Notes on a computed minibinder for a Crp/Fnr family regulator

The target is a Crp/Fnr family transcriptional regulator from Sulfuriferula; the chain used here may be only one domain of it. Proteins of this family typically control genes by binding DNA. The binder is a single chain of 92 residues built largely from helices.

Target sequence: MTSAERKLLENFRRLNPAQQQTAQDFLAFLSSRPSDVPAEELPQPVAIPRPDHESVVKAIKRLRATYPMLEPNKLLHDTSDQMSRHMIHSVPAVEVIDELECVFKRHYEAHIARFRQS

Starting binder sequence: NEEAAKRALRLMIEVFRAIFSGKASEDEDDEVFRLIKKLIKELMKEDGDGSRRMARAMIEFFVDLLLHGGEGDEAAMEMFERFFEEMARMRQ

Modelled complex:
């Protein structure tokens, strides 16, 4: 049982019987909906233009703002790899930022796929 | 070598001091970022797996701060604790 399922059960058990019935009716309603979320209901990236000149740090902050729906912990490994290329292997900021754009977009596409599977 | 280790330790102290002072909220000219770059350069002067592991750990900690918004004493304390543990491991 996941952490989210456990929290849901704990909250449900604290409700009185009328509230429990209301919660069950709401869950039944939600589970009867189509499994896919329509495209206009999907979380959308925020349109933030890439500056002509920016540091890797500024780019990470901008990409975080562009994709606020992404969980930071899931981005950590790939983002750290790119920062290591910059700071340890002296890869130019422009190249690292190009790869970071791809990293964040890839994570966004994976995030959206989870919505379509539900 | 001993002189390189002393310079790296001094820079690490400067990094944590900058974080605790609350000056770390600025953009690319952020004092924290500048100090971490210096620290990475010092660590990479050493030819060894320990220095490379430390450099990677510092980069991961910094990126973790950036991804979480770079805010709060809790994030700084976690980075300090993880860094201190890595330093103790390297001295063994």
């Amino acid at each position: 049982m996941t952490s989210a399922e456990r929290k849901l059960l704990e909250n449900f058990r604290r409700l009185n019987p009328a509230q429990q019935q209301t919660a069950q009716d709401f869950l039944a309603f939600l589970s009867s909906r189509p499994s896919d979320v329509p495209a206009e209901e999907l979380p959308q990236p925020v349109a933030i233009p890439r500056p002509d000149h920016e540091s890797v740090v500024k780019a990470i902050k901008r990409l975080r703002a562009t994709y606020p729906m992404l969980e930071p912990n899931k981005l950590l490994h790939d983002t750290s790899d790119q920062m290591s290329r910059h700071m340890i292997h002296s890869v130019p900021a422009v190249e690292v930022i190009d790869e970071l754009e791809c990293v964040f977009k890839r994570h966004y596409e994976a995030h959206i796929a989870r919505f379509r599977q539900s | 070598n001993e002189e390189a280790a002393k310079r790296a330790l001094r820079l690490m102290i400067e990094v944590f001091r900058a974080i605790f002072s609350g000056k770390a909220s600025e953009d690319e000219d952020d004092e924290v970022f500048r100090l971490i770059k210096k620290l990475i350069k010092e660590l990479m002067k050493e030819d060894g797996d320990g220095s490379r592991r430390m450099a990677r750990a510092m980069i991961e900690f910094f990126v973790d701060l950036l991804l979480h918004g770079g805010e709060g004493d809790e994030a700084a304390m976690e980075m300090f604790e993880r860094f201190f543990e890595e330093m103790a491991r390297m001295r063994q």

The site on the target is mostly helical. Val57, Lys58, Ile60, Lys61 and Arg64 supply a mixed greasy and positively charged stretch, with Ser55 in a loop nearby. Pro72, Asn73, Leu75, Leu76, Thr79, Ser80, Met83, Ser84, His86, Met87 and Ile88 make up most of the rest, which is largely nonpolar with a few polar groups. The starting binder meets this surface with two helices. Helix 2 brings Phe33, Ile36, Lys37, Ile40 and Met44, mainly to Met87 and its neighbors. Helix 3 brings Ile59, Phe62, Val63, Leu66, Leu67 and His68. The structures and the binding outcomes below all come from computation, and none has been measured.

Round 1 makes one replacement in binder helix 3, Leu67→Arg. It is predicted to weaken binding greatly, and the parent sequence stays as it was. Leu67 sits among the target's Arg64, Pro72, Leu75, Leu76 and Thr79, and its backbone hydrogen-bonds to Arg64. With Arg67 the model gives no reliable placement for the binder, so there are no new contacts to read. A likely reason is that a charged side chain suits this largely nonpolar pocket poorly.

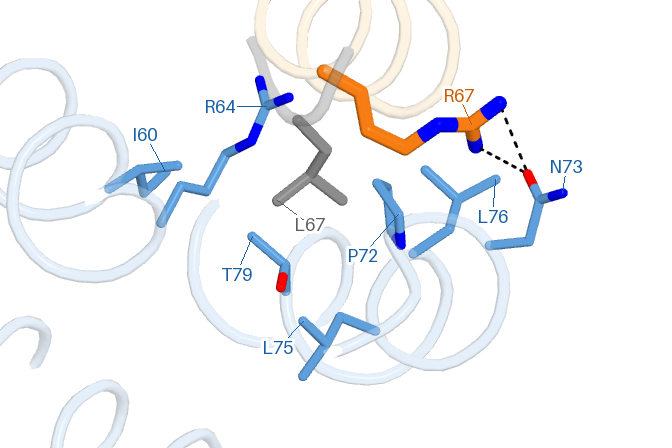
Close-up of binder Leu67→Arg, old side chain gray, new one orange and target residues blue, with Ile60, Arg64, Pro72, Asn73, Leu75, Leu76 and Thr79 drawn. These views use one predicted model apiece and draw its polar contacts as dashes; some don't hold up in repeat predictions, and the text doesn't count them.

Round 2 pairs Glu26→Asp in helix 2 with Glu60→Arg in helix 3. Predicted binding is about unchanged, and neither replacement is kept. Glu26 only grazes the target's Lys61, while Asp26 forms salt bridges with Lys58 and Lys61. Glu60 lies loosely near Leu76 and Ser80; Arg60 settles against Leu76. The added contacts bring no clear gain, perhaps because both positions lie at the edge of the interface.

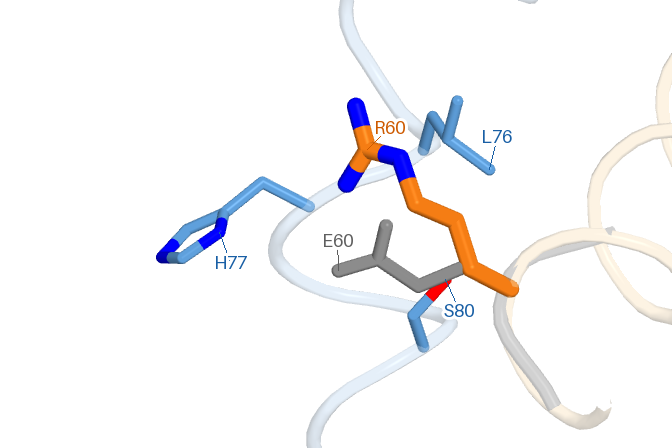
Close-up of binder Glu60→Arg, with target residues Leu76, His77 and Ser80.

Round 3 combines Lys37→Leu in helix 2 with Ile59→Met and Glu60→Tyr in helix 3. Together they are predicted to weaken binding, so the parent sequence stands. Leu37 still touches the target's Met87, and Met59 keeps all of Ile59's partners: Met83, Ser84, Met87 and Ile88. Tyr60 even gains firmer contact with Leu76 and Ser80. The contacts do not explain the loss, and the three replacements cannot be told apart.

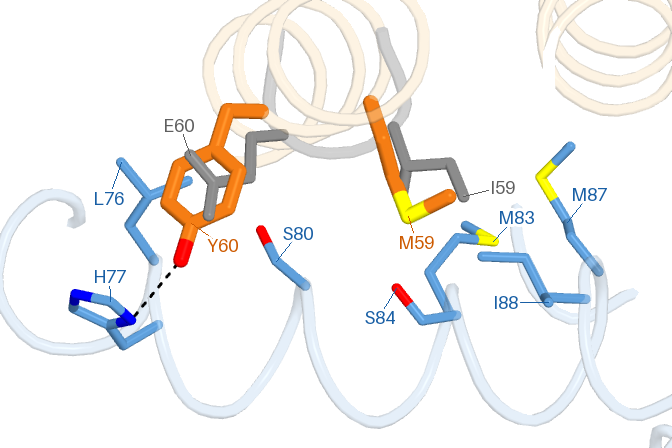
Close-up of binder Ile59→Met and Glu60→Tyr, with target residues Leu76, His77, Ser80, Met83, Ser84, Met87 and Ile88.

Round 4 returns to position 59 with a single replacement, Ile59→Arg. This too is predicted to weaken binding, and it is dropped. Arg59 hydrogen-bonds to Ser80, both to its side chain and to its backbone, and still touches Met83, Ser84 and Met87, but it gives up Ile88. The new polar contacts probably do not repay placing a charge where a greasy side chain had faced two methionines and an isoleucine.

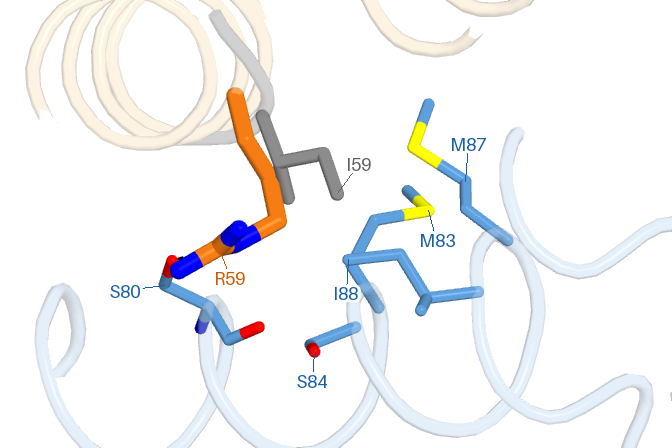
Close-up of binder Ile59→Arg, with target residues Ser80, Met83, Ser84, Met87 and Ile88.

Round 5 joins Phe33→Leu in helix 2 to Asp64→Phe in helix 3. The prediction shows no clear change in binding, and the parent sequence is retained. Leu33 holds the same two target residues as Phe33, Val57 and Met87, and Phe64 adds contact with Leu76. Elsewhere the binder's Lys37 gains a hydrogen bond to His86, while Met44 loses Ile88. One nonpolar side chain standing in for another at 33 may account for part of this neutrality, though the pair is not separated.

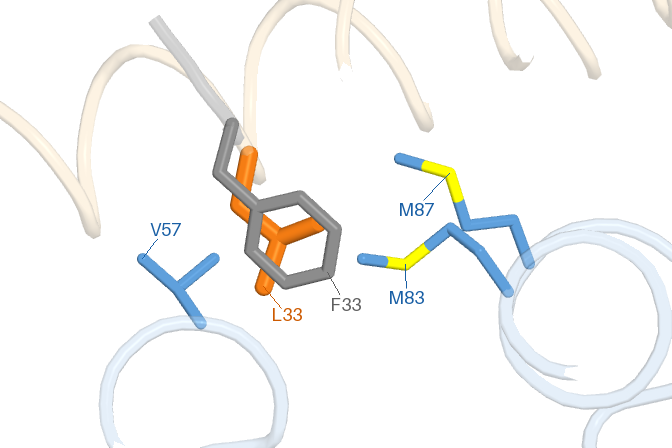
Close-up of binder Phe33→Leu, the old binder laid onto the new pose, with target residues Val57, Met83 and Met87.

Round 6 is Leu66→Gln, alone, in helix 3. Binding is predicted to stay about the same, and Leu66 remains in the parent sequence. Leu66 rests on the target's Val57 and Ile60; Gln66 has only loose contact with them and with Lys61 and Arg64. Gln is polar but uncharged, which may be why this spot tolerates it.

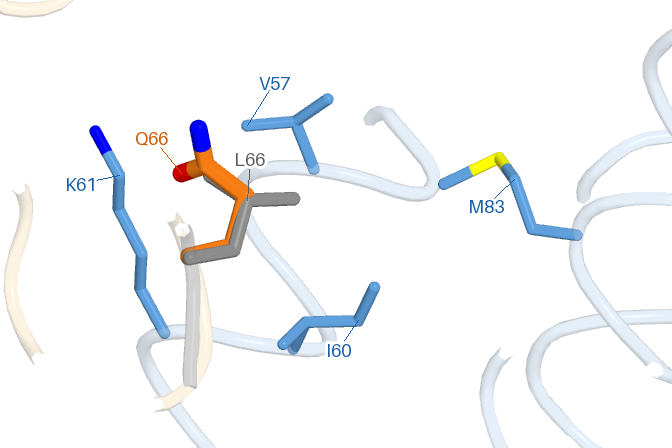
Close-up of binder Leu66→Gln, with target residues Val57, Ile60, Lys61 and Met83.

Round 7 brings Asp30→Glu in helix 2 and Glu60→Ala in helix 3. The pair is predicted to strengthen binding, and both replacements enter the parent sequence. Asp30 has no steady contact with the target, whereas the longer Glu30 hydrogen-bonds to Ser55. Ala60 stays as loosely placed near Leu76 and Ser80 as Glu60 was. The new hydrogen bond is a plausible source of the gain, but the two replacements arrive together and the credit stays shared.

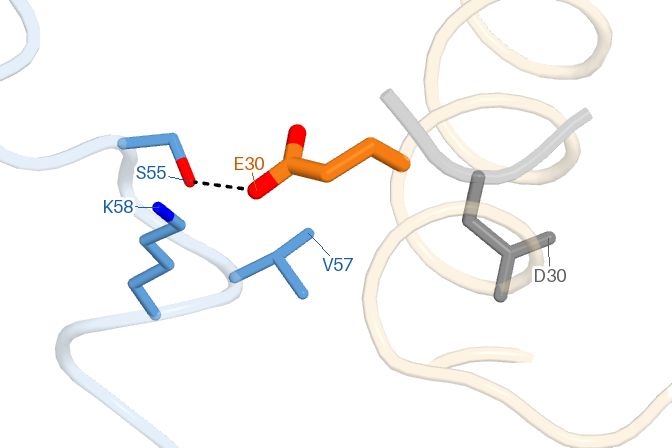
Close-up of binder Asp30→Glu, with target residues Ser55, Val57 and Lys58.

Round 8 changes two aromatic residues, Phe33→Trp and Phe62→Leu. Binding is predicted to weaken, and the parent sequence keeps both phenylalanines. In this parent Phe33 touches the target's Val57, Met83, His86 and Met87; Trp33 keeps all but His86. Phe62 touches Val57 and Met83, and Leu62 holds neither steadily. The smaller side chain at 62 may leave part of the greasy surface uncovered, though Trp33 could also contribute.

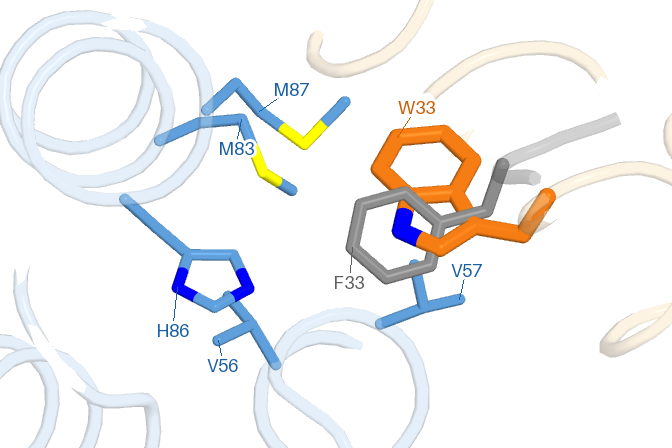
Close-up of binder Phe33→Trp, with target residues Val56, Val57, Met83, His86 and Met87.

Round 9 combines Glu30→Asp, which undoes an earlier replacement, with Ile36→Arg and Ala60→Ile. The trio is predicted to weaken binding and is not carried forward. Asp30 loses the hydrogen bond to Ser55, Arg36 loses Ile36's contact with Met87, and Ile60 gains Leu76. The binder also shifts on the target, and its Asp29 loses a salt bridge with Lys61. Loss of polar and greasy contacts together fits the result, but no single replacement can be blamed.

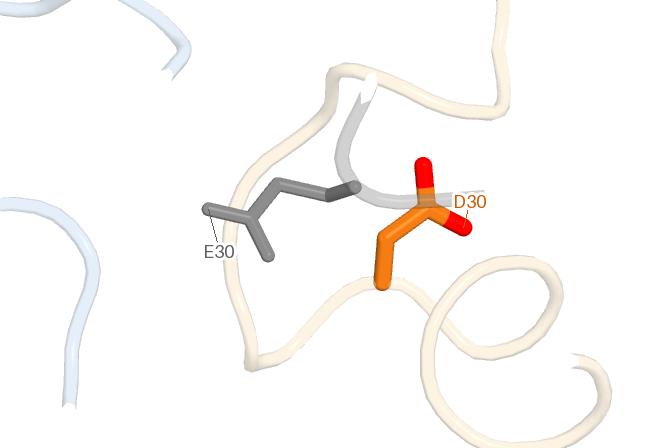
Close-up of binder Glu30→Asp, the old binder laid onto the new pose, with no target residue close enough to be drawn.

Round 10 again includes Glu30→Asp, now with Ala55→Arg and Ile59→Tyr in helix 3. Binding is predicted to weaken greatly, and the parent sequence is unchanged. The Ser55 hydrogen bond is lost once more, Ala55's slight contact with Ile88 goes, and Tyr59 keeps Met83, Met87 and Ile88 but not Ser84. The pose shifts here as well, and the Asp29 salt bridge to Lys61 disappears. The bulkier side chains at 55 and 59 may fit poorly, but their effects are not isolated.

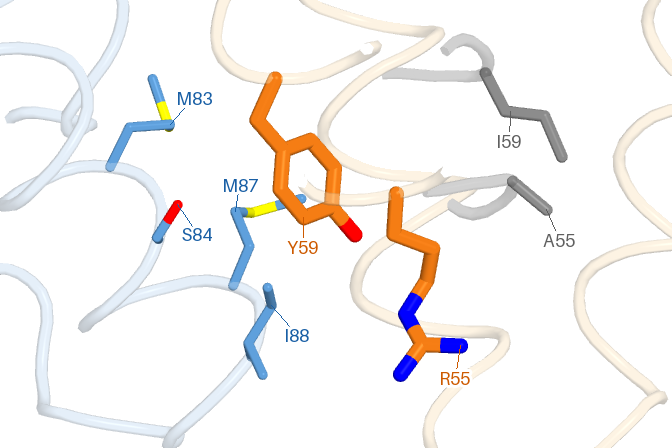
Close-up of binder Ile59→Tyr and Ala55→Arg, the old binder laid onto the new pose, with target residues Met83, Ser84, Met87 and Ile88.

Round 11 consists of Ile36→Val in helix 2, with Arg56→Glu and Leu67→Lys in helix 3. The set is predicted to weaken binding greatly, and none of it is kept. Ile36 had touched the target's Met87, Arg56 had lain loosely near Ser84, Ile88 and His89, and Leu67 had filled its pocket beside Arg64, Leu75, Leu76 and Thr79. The model finds no dependable pose for the new sequence. Lys67 is a reasonable suspect, since it puts a positive charge into the same pocket as Arg67 did, but this round does not isolate it.

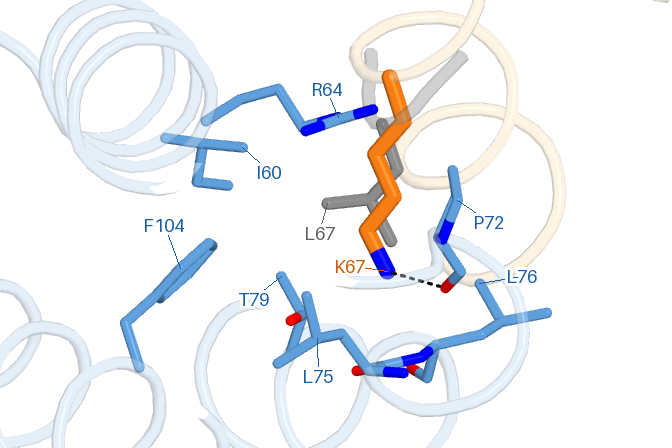
Close-up of binder Leu67→Lys, with target residues Ile60, Arg64, Pro72, Leu75, Leu76, Thr79 and Phe104.

Round 12 gathers Lys41→Gln in helix 2, Asp49→Pro in helix 3 and Met77→Arg in helix 4. These are predicted to strengthen binding, and all three join the parent sequence. None of the positions has steady contact with the target before or after. Elsewhere the binder's Glu30 gains contact with Val57 and Met44 loses Ile88. The contacts do not account for the gain; an effect on the binder's own fold is possible but not shown.

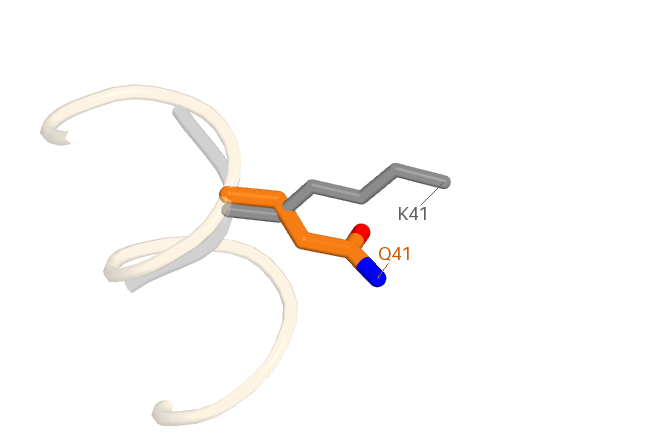
Close-up of binder Lys41→Gln, the old binder laid onto the new pose, with no target residue close enough to be drawn.

Round 13 puts together Asp29→Glu in helix 2, and Phe62→Arg and Leu66→Ala in helix 3. Binding is predicted to weaken greatly, so the parent sequence holds. Glu29 keeps the salt bridge to the target's Lys61. Arg62 loses Phe62's contacts with Val57 and Met83 and brings its positive charge close to Lys61, while Ala66 keeps Ile60 but not Val57. Repulsion between like charges, along with lost greasy contact, is a likely cause, though the round cannot apportion it.

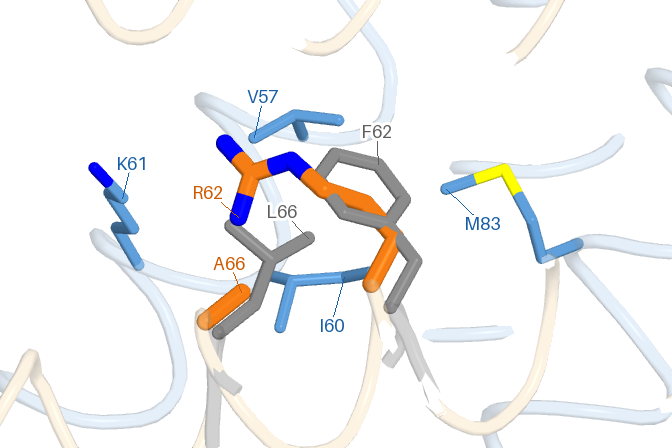
Close-up of binder Leu66→Ala and Phe62→Arg, with target residues Val57, Ile60, Lys61 and Met83.

Round 14 is Glu26→Asp by itself. Predicted binding is about the same, and Glu26 stays. The residue moves from loose contact with the target's Lys58 and Lys61 to a salt bridge with Lys61. Both side chains are negative and suit this positive patch, which may be why the exchange matters little.

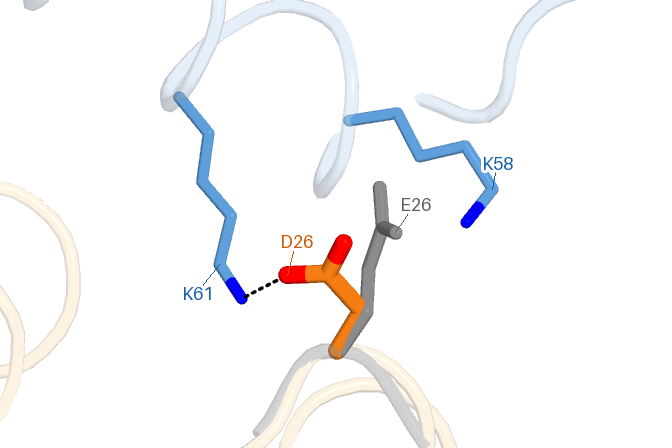
Close-up of binder Glu26→Asp, with target residues Lys58 and Lys61.

Round 15 repeats Glu26→Asp and adds Leu66→Phe. The pair is predicted to weaken binding, and it is set aside. Asp26 again pairs with Lys61. Phe66 keeps the target's Val57 but loses Ile60, and the binder's Phe33 and Phe62 lose some contacts too. As Glu26→Asp alone is neutral in this same parent, the loss probably comes with Phe66, whose larger ring may crowd its neighbors.

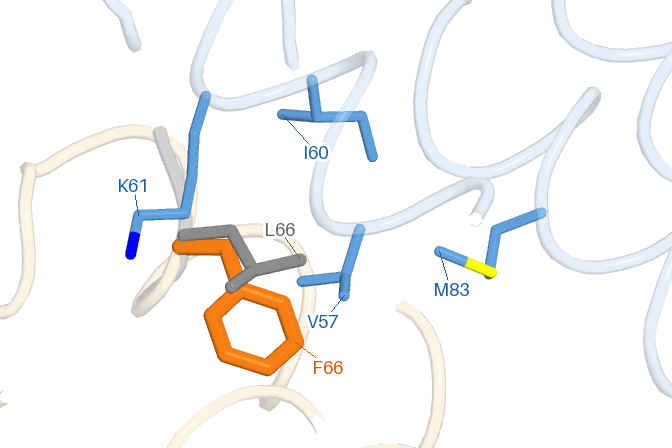
Close-up of binder Leu66→Phe, with target residues Val57, Ile60, Lys61 and Met83.

Round 16 pairs Lys37→Arg in helix 2 with Arg56→His in helix 3. No clear change in binding is predicted, and the parent sequence remains. Arg37 has the same light contact with the target's Met87 as Lys37, and His56 stays loosely near Ser84 and Ile88. Both residues sit at the margin, so a modest change of side chain there may simply count for little.

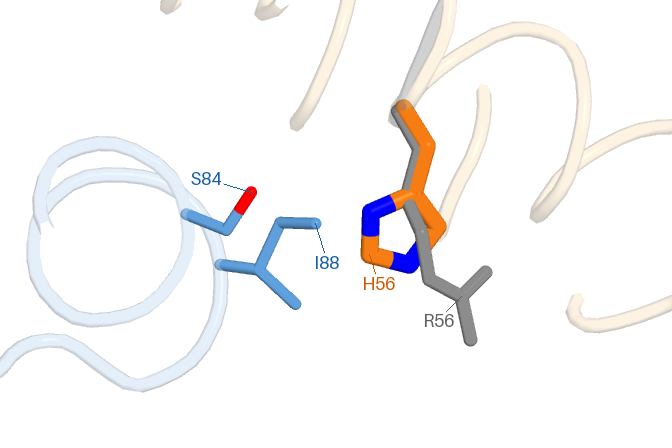
Close-up of binder Arg56→His, with target residues Ser84 and Ile88.

Round 17 joins Asp29→Lys in helix 2 to Leu66→Tyr in helix 3. Together they are predicted to weaken binding greatly, and neither is kept. Asp29 had a salt bridge with the target's Lys61, and Lys29 has no steady contact at all. Tyr66 keeps Val57 but loses Ile60, and Glu30 loses its hydrogen bond to Ser55. Swapping a negative charge for a positive one beside Lys61 is a likely part of the problem, with Tyr66 perhaps adding to it.

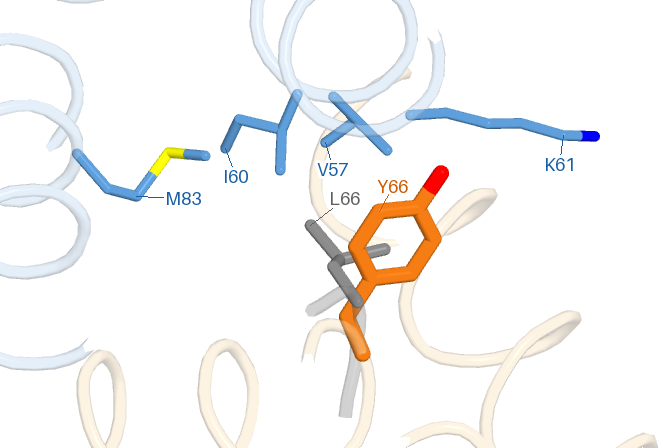
Close-up of binder Leu66→Tyr, with target residues Val57, Ile60, Lys61 and Met83.

Round 18 is Leu65→His, alone, in helix 3. It is predicted to strengthen binding, and His65 enters the parent sequence. Neither Leu65 nor His65 has steady contact with the target. Elsewhere the binder's Ile40 gains Ile88, while Leu66 loses Val57. These small shifts do not clearly explain the gain; position 65 points away from the target, where a more polar side chain may be better placed.

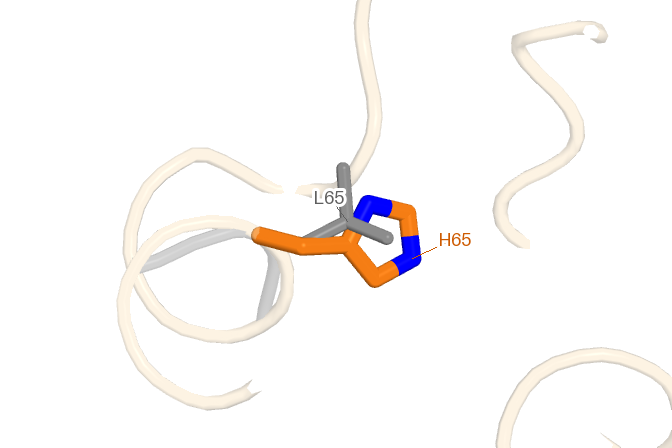
Close-up of binder Leu65→His, with no target residue close enough to be drawn.

The parent sequence after this round is the best of the run. It carries Asp30→Glu, Lys41→Gln, Asp49→Pro, Glu60→Ala, Leu65→His and Met77→Arg, and its predicted binding is far stronger than that of the starting design.

Final binder sequence: NEEAAKRALRLMIEVFRAIFSGKASEDEDEEVFRLIKKLIQELMKEDGPGSRRMARAMIAFFVDHLLHGGEGDEAAREMFERFFEEMARMRQ

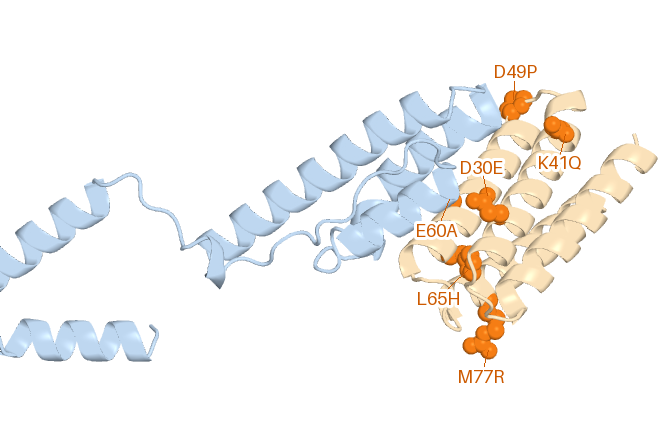
The whole final complex, target pale blue and binder pale orange, with the side chains that differ from the start shown as orange spheres.

The predictions favor a binder that gives this target a greasy center with acidic residues at one edge. Leu67 is the clearest anchor: Arg alone is strongly disfavored there, and Lys appears in a set that fares just as badly. Position 59 favors Ile; Arg alone weakens predicted binding, and Met and Tyr occur only in sets that do worse. Phe62 and Ile36 also look best left nonpolar, and every set that changes either one loses, though none isolates it. Position 33 seems to accept Leu as well as Phe, while Trp is seen only in a losing pair. At 66, Leu and Gln are predicted to be about equal, and Phe is probably too large.

Near the target's Lys58 and Lys61, negative side chains are the natural match: Glu or Asp at 26, and Asp at 29. Glu30 reaches Ser55, and both sets that return it to Asp do worse, again with other changes present. What to avoid is positive charge beside Lys61 or in the pocket around Leu67. Extra contacts at the rim, as at position 60, do not reliably help. Replacements away from the target, at 65 and in the set at 41, 49 and 77, are predicted to help for reasons the contacts do not reveal.